The target was a carrier domain-containing protein from Bacillota: MNNKLEGIFSGLVPPETLQQIACQYDDIADTNIKELGVDSLAIMELVLRIEESLDIIIDYETFSVEQVATPRLIMNMLASGQVS

The starting binder was this nanobody, numbered sequentially along its chain: QVQLQESGGGLVQAGDSLRLSCAASGRTSSIRVVGWFRQAPGKEREFVAGISWSGGRTHYADFVKGRFTISRDNVKNTVYLQMNSLKPEDTAVYYCAAIAPDPDGPPGALKKYWGQGTQVTVSS

Predicted starting complex, target first:
Amino acid sequence: MNNKLEGIFSGLVPPETLQQIACQYDDIADTNIKELGVDSLAIMELVLRIEESLDIIIDYETFSVEQVATPRLIMNMLASGQVS
Amino acid sequence: QVQLQESGGGLVQAGDSLRLSCAASGRTSSIRVVGWFRQAPGKEREFVAGISWSGGRTHYADFVKGRFTISRDNVKNTVYLQMNSLKPEDTAVYYCAAIAPDPDGPPGALKKYWGQGTQVTVSS
Repeated sequence: MNNKLEGIFSGLVPPETLQQIACQYDDIADTNIKELGVDSLAIMELVLRIEESLDIIIDYETFSVEQVATPRLIMNMLASGQVS
Repeated sequence: QVQLQESGGGLVQAGDSLRLSCAASGRTSSIRVVGWFRQAPGKEREFVAGISWSGGRTHYADFVKGRFTISRDNVKNTVYLQMNSLKPEDTAVYYCAAIAPDPDGPPGALKKYWGQGTQVTVSS
């Protein structure tokens, strides 16, 4: 599961932040991803990676960025196989 | 590796329209998303609009309010930003950005690629 989470963030956050996600998850699990360096374009890619990982389609018209606002929310989505 | 080149900027009057182009070259089939950012003097760079390379799904910053439209020409590997009802506040350097694989990173790593920017100036 941390490997999937690490893969979701790879290239979208600074290397030290990626290390925190992989090795120090509890320290940043509830931090807003924009504070971790994920801008609005990167959020679009992050959602695409989640869709591919779960083999689902997320409806952008009903989707809120708050649904992926933290690593914990993303981890829960990856673990459950469901959006919200 | 991906190269981006913006064009279409210039000096226009308030209320005018302008279309920016972002031509992508290199390994363009690997592009994930493309977007536009802008930076006014003394301000931080801010997101304007983005489009997924496949499927054409779009997202806009709140300040756009339907005045700008992002689109893609699949044949030309070019992303457009149609800017209507321009205001002096829209004056900025507009940058194209793409997210695509990082060939020097671990497997699955992504990188953001930037163009050089194009100046848009809207006079009142």

Every gain, loss and unchanged result described here, like every structure, was estimated by computation rather than measured.

The first design made the swap G50→A in the binder's CDR2, and it ranked lower than the starting nanobody. Alanine, like glycine, only grazed the target's L41 and M44. Nearby, however, the binder's F37, F47 and H59 lost their packing against target residues D39, L41 and M44, respectively, suggesting that even a methyl group disturbed the fit. The starting sequence remained the template, meaning the best design so far, on which each new swap was made.

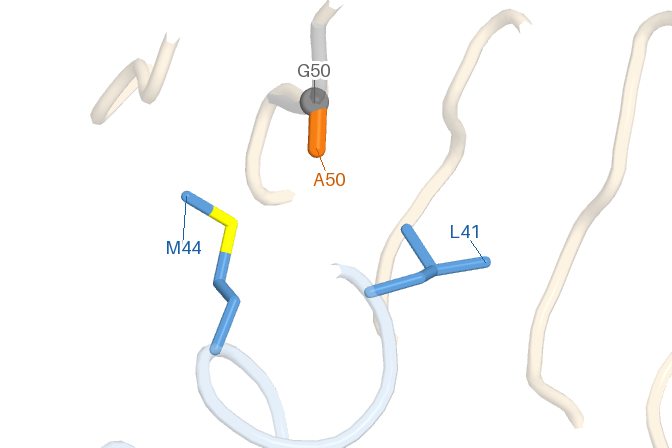
G50→A is shown beside the target's L41 and M44, with the old side chain gray, the new one orange and target residues blue. Dashes in these pictures mark polar contacts in a single prediction; a bond that most other predictions lack is treated as absent in the text.

In CDR1, R32→N was predicted to impair binding severely. Arginine had formed salt bridges with the target's E45 and E52. The shorter, neutral asparagine still lay against E45 and hydrogen-bonded to it, but the salt bridges were gone. A hydrogen bond was apparently a poor substitute for a positive charge beside these glutamates, and R32 stayed.

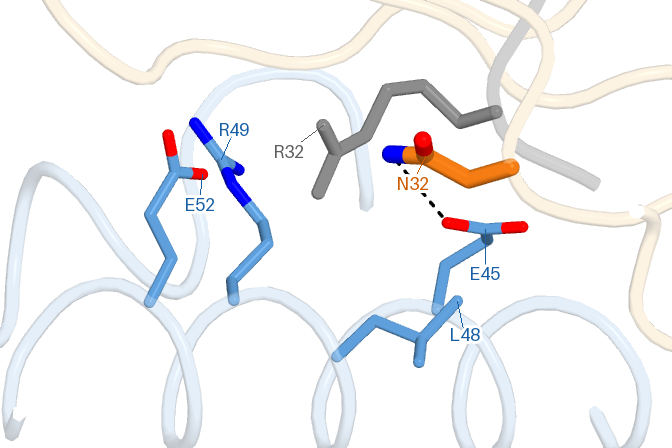
R32→N is shown with the target's E45, L48, R49 and E52.

With K112→R in CDR3, the design ranked higher and became the template. Both lysine and arginine formed a salt bridge with D39, in a target loop, while elsewhere the binder's L110 gained contact with the target's G11. Arginine's longer reach and broad guanidinium group may have met the aspartate in a way that let CDR3 settle more comfortably.

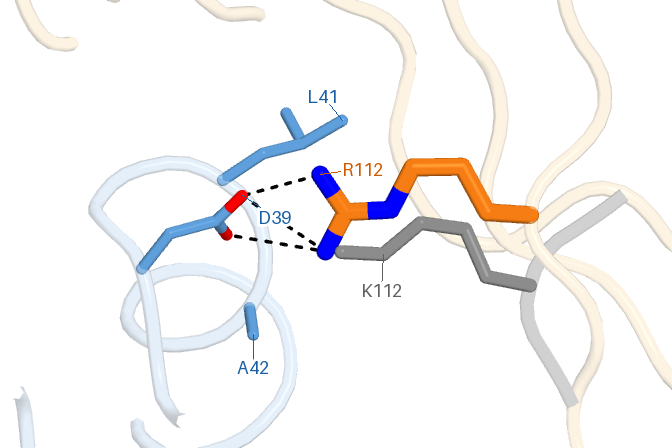
K112→R appears alongside target residues D39, L41 and A42.

The CDR2 swap G50→L ranked far lower than this new template and was discarded. Leucine pressed against the target's M44, which glycine had only brushed, and the binder's H59 gained contact with the target's Y60. But framework residue F47 lost its hold on the target's L41. The added hydrophobic bulk seemed to come at the expense of the existing fit.

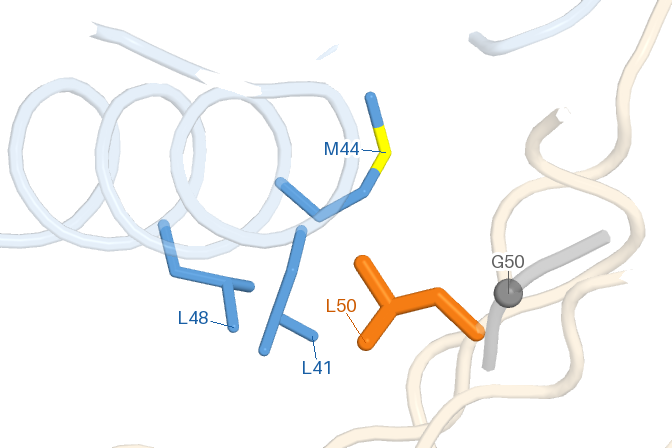
G50→L is drawn with the target's L41, M44 and L48.

An aromatic ring at the same position, G50→Y, was predicted to impair binding greatly. Tyrosine also reached the target's M44, but the whole binder shifted. Its F37, R57 and A97 picked up contacts with target residues S40, E51 and L41, respectively, while its V33 came away from L41 and its F47 from both S40 and L41. The ring probably could not fit the original arrangement, and the template kept glycine.

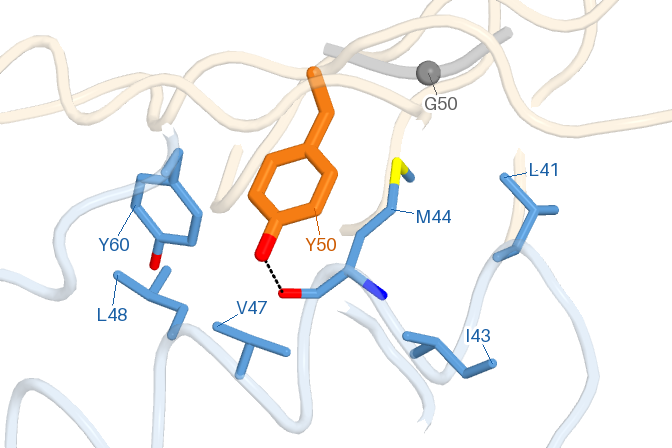
G50→Y is shown among target residues L41, I43, M44, V47, L48 and Y60.

In CDR3, G108→T left predicted binding about the same. Glycine had made only glancing contact with the target's S10 and R49 in this template, whereas threonine hydrogen-bonded to S10 and, through its backbone, to R49. Such bonds replace ones that polar groups already make with water, which may explain the lack of a net gain. The swap was not carried forward.

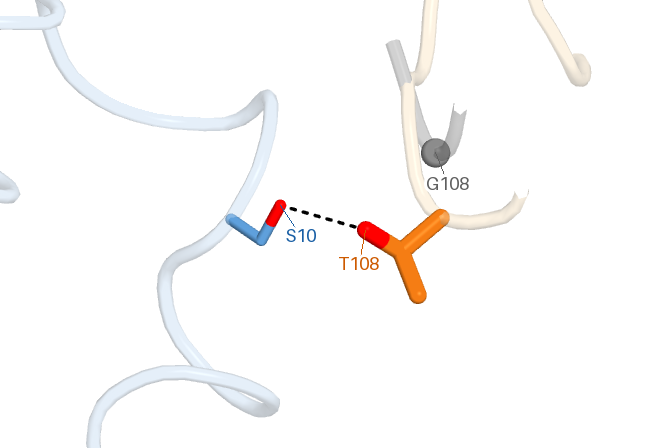
G108→T appears beside the target's S10.

The design with G50→I in CDR2 ranked far lower and was dropped. Isoleucine rested on the target's M44, and the binder's F37 and R57 gained contact with the target's S40 and E51. However, binder residues V33 and F47 both lost the target's L41, and R57 lost its hydrogen bond to the backbone of target I58. The binder's R32 also came close to the like-charged R49 of the target. Making room for a branched side chain appeared to unsettle much of the interface.

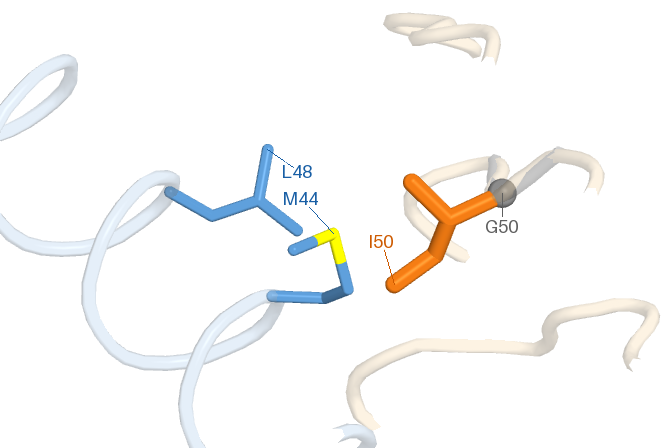
G50→I is shown with the target's M44 and L48, the old binder superimposed on the new pose.

Further along CDR2, T58→N ranked about level with the template, which stayed as it was. Threonine had skimmed the target's Y60, and asparagine skimmed both Y60 and M44. Neither small polar side chain engaged the target firmly, so there was probably little to gain or lose.

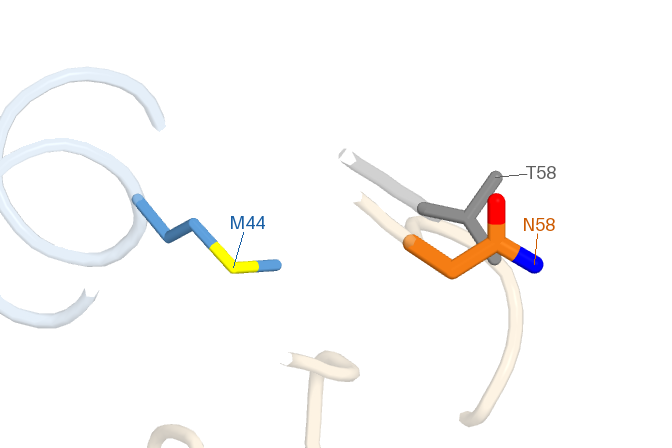
T58→N is drawn beside the target's M44.

Exchanging one hydrophobic isomer for another, I51→L in CDR2, made no appreciable difference to predicted binding. Both side chains had only marginal contact with the target's M44. The binder's L110 lost contact with the target's G11 at no evident cost, hinting that this contact mattered little. The template retained I51.

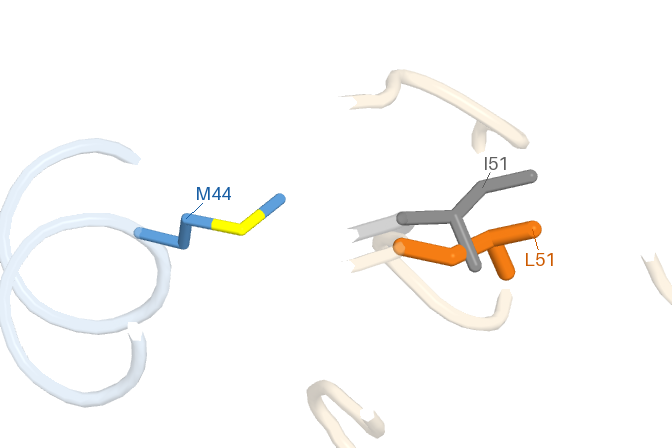
I51→L is shown with target residue M44.

The CDR3 swap L110→T was predicted to improve binding. Leucine had lain against the target's G11 and E45; threonine gave up that packing and hydrogen-bonded to R49 on the target's helix. With charged E45 and R49 close by, a small hydroxyl-bearing side chain plausibly suited this patch better than a hydrocarbon did. This design, carrying T110 and R112, became the template.

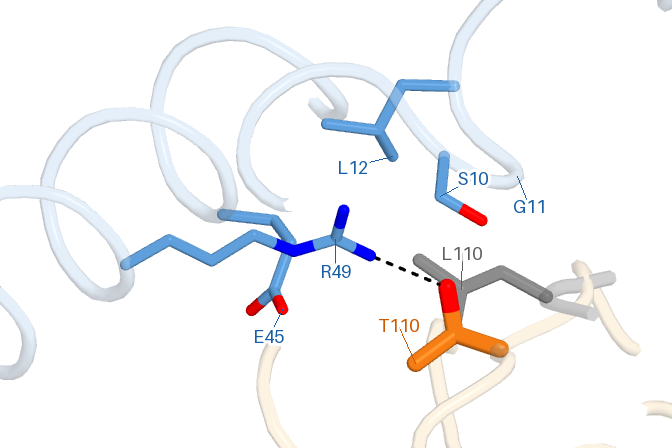
L110→T appears with the target's S10, G11, L12, E45 and R49.

Nearby in CDR3, R112→S ranked lower. In the current template, arginine both formed a salt bridge with the target's D39 and leaned against its L41. Serine, short and uncharged, made no lasting contact with the target. Losing both charge and reach was the likely cause, and R112 was kept.

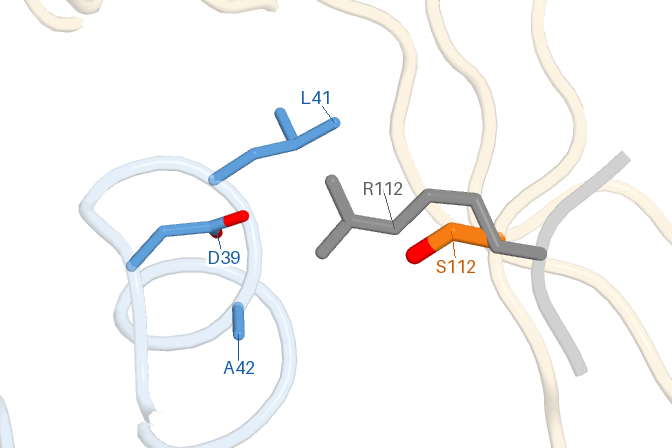
R112→S is shown with target residues D39, L41 and A42.

In CDR1, V33→H ranked far below the template and was set aside. Valine had nestled against L41, M44 and E45 on the target's helix. Histidine kept M44 and E45, reached L48, and hydrogen-bonded to both the side chain and backbone of E45, but it lost L41. The new bonds apparently could not compensate for placing a larger, polar ring on a mostly hydrophobic patch.

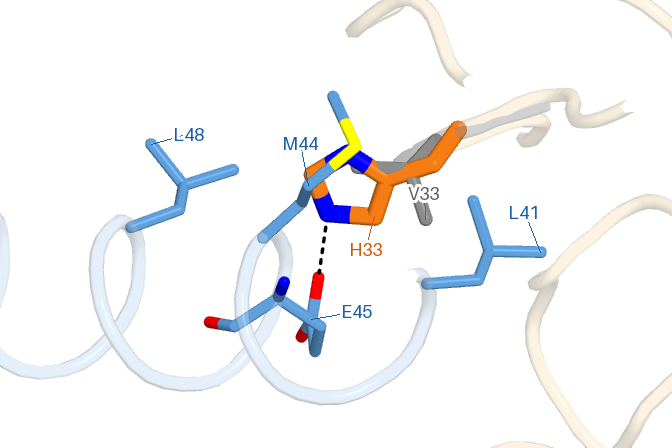
V33→H is drawn with the target's L41, M44, E45 and L48.

Predicted binding was essentially unchanged by S52→N in CDR2. Serine had sat at the fringe of the target's M44 and L48, and the longer asparagine made firmer contact with L48. A polar amide may have had little to gain from lying on a leucine. The template kept S52.

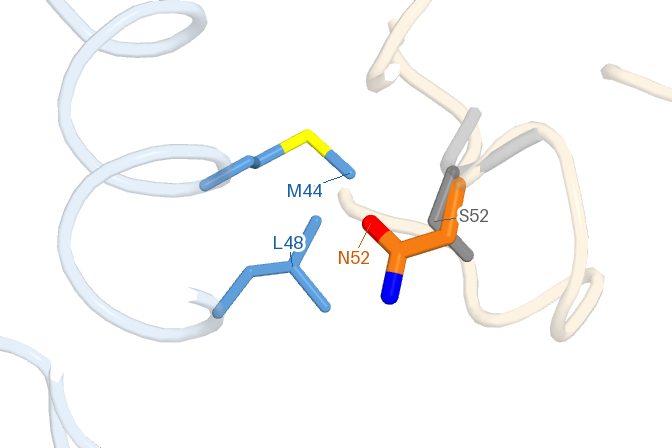
S52→N appears beside the target's M44 and L48.

The CDR1 swap V33→I was predicted to impair binding, so valine stayed. Isoleucine preserved valine's contacts with the target's L41, M44 and E45 and added L48, so the contacts alone did not explain the result. Since histidine was also larger and also ranked lower, one possible reading was that this site had little room beyond a valine.

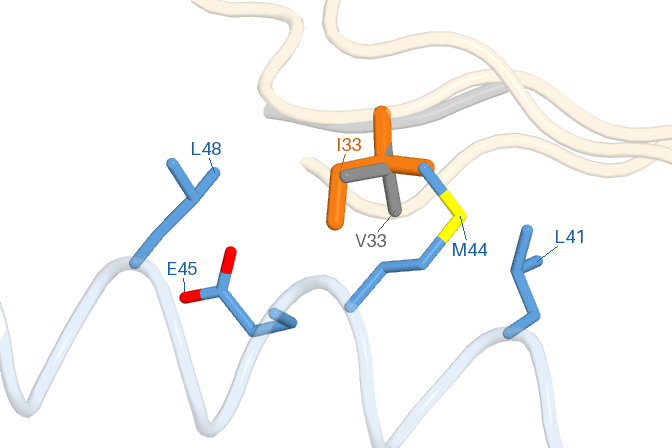
V33→I is shown with target residues L41, M44, E45 and L48.

Back in CDR2, G50→T ranked lower and was not adopted. Threonine made closer contact with the target's M44 than glycine had, but the binder's H59 lost M44 and its F47 lost the target's L41. Every side chain tried at position 50, whether small or large, polar or hydrophobic, had parted F47 from L41. Glycine's value seemed to lie in leaving space for the surfaces to meet.

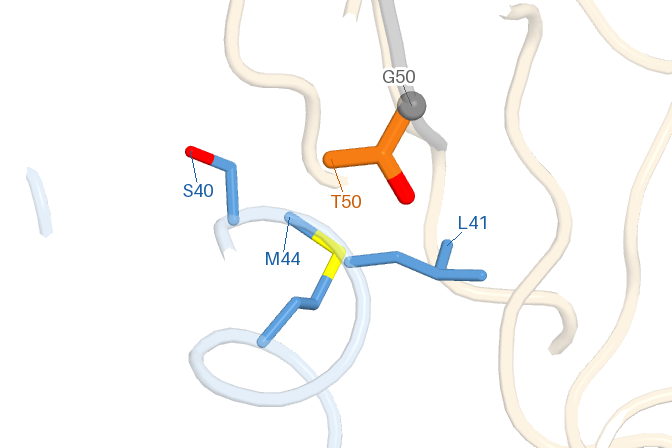
G50→T is drawn with the target's S40, L41 and M44.

In CDR3, R112→M was predicted to impair binding, leaving the template unchanged. Methionine was long enough to preserve arginine's contact with the target's L41, but it could not form the salt bridge with D39. Taken with the serine result, this suggested that reach alone was insufficient and that the positive charge mattered.

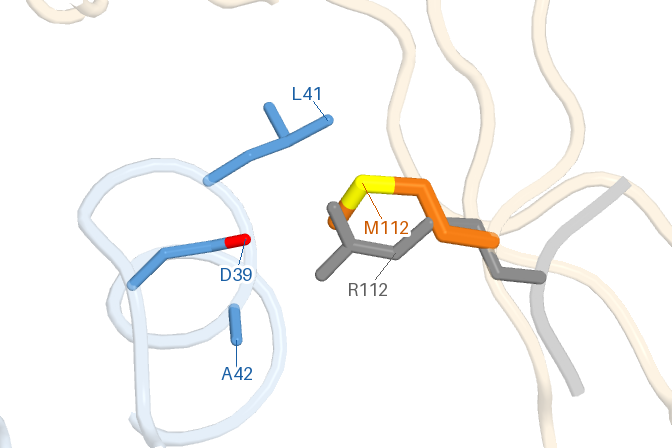
R112→M appears with the target's D39, L41 and A42.

The design with R57→Y in CDR2 ranked higher and became the template. Arginine had formed a salt bridge with the target's E51, hydrogen-bonded to the backbone of its I58 and rested against its Y60. Tyrosine gave up the polar interactions, kept Y60, and settled against the target's M44, V47 and L48. Covering this hydrophobic patch with an aromatic ring was probably worth more than the bonds it replaced.

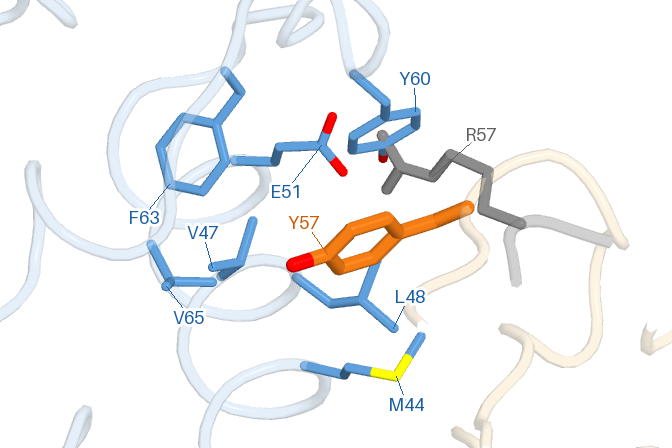
R57→Y is shown among target residues M44, V47, L48, E51, Y60, F63 and V65.

That design, combining R57→Y, L110→T and K112→R, was the best overall. It ranked far higher than the starting nanobody, and its interface was predicted with confidence.

Its sequence was: QVQLQESGGGLVQAGDSLRLSCAASGRTSSIRVVGWFRQAPGKEREFVAGISWSGGYTHYADFVKGRFTISRDNVKNTVYLQMNSLKPEDTAVYYCAAIAPDPDGPPGATKRYWGQGTQVTVSS

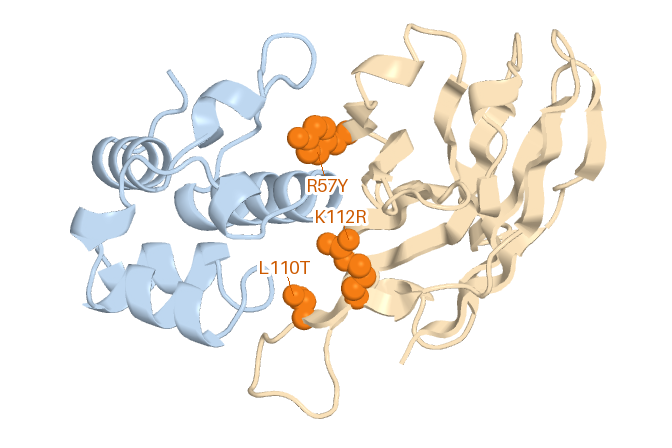
The whole final complex is shown with the target pale blue, the binder pale orange and the side chains that differ from the start as orange spheres.

Against this target, the predictions favored a binder that covered the hydrophobic helical surface of L41, M44, V47 and L48 while pairing with the charges around it. On the binder, a compact valine at 33 and an aromatic tyrosine at 57 suited that surface. They were supported by F37, F47 and I99 around the target's L41, and by H59 on its M44, although those supporting positions were never swapped. Around this core, the predictions favored long, positive side chains, with binder R32 facing the target's E45 and E52 and binder R112 facing its D39. At binder position 110, they favored a small polar threonine that could hydrogen-bond to the target's R49.

The changes to avoid, by the same predictions, were removing the charge at binder position 32 or 112, enlarging V33, and giving position 50 a side chain. The swaps tried at 51, 52, 58 and 108 made little difference. Extra contacts alone did not reliably improve predicted binding: the favored designs matched the local chemistry while preserving the fit around the target's L41.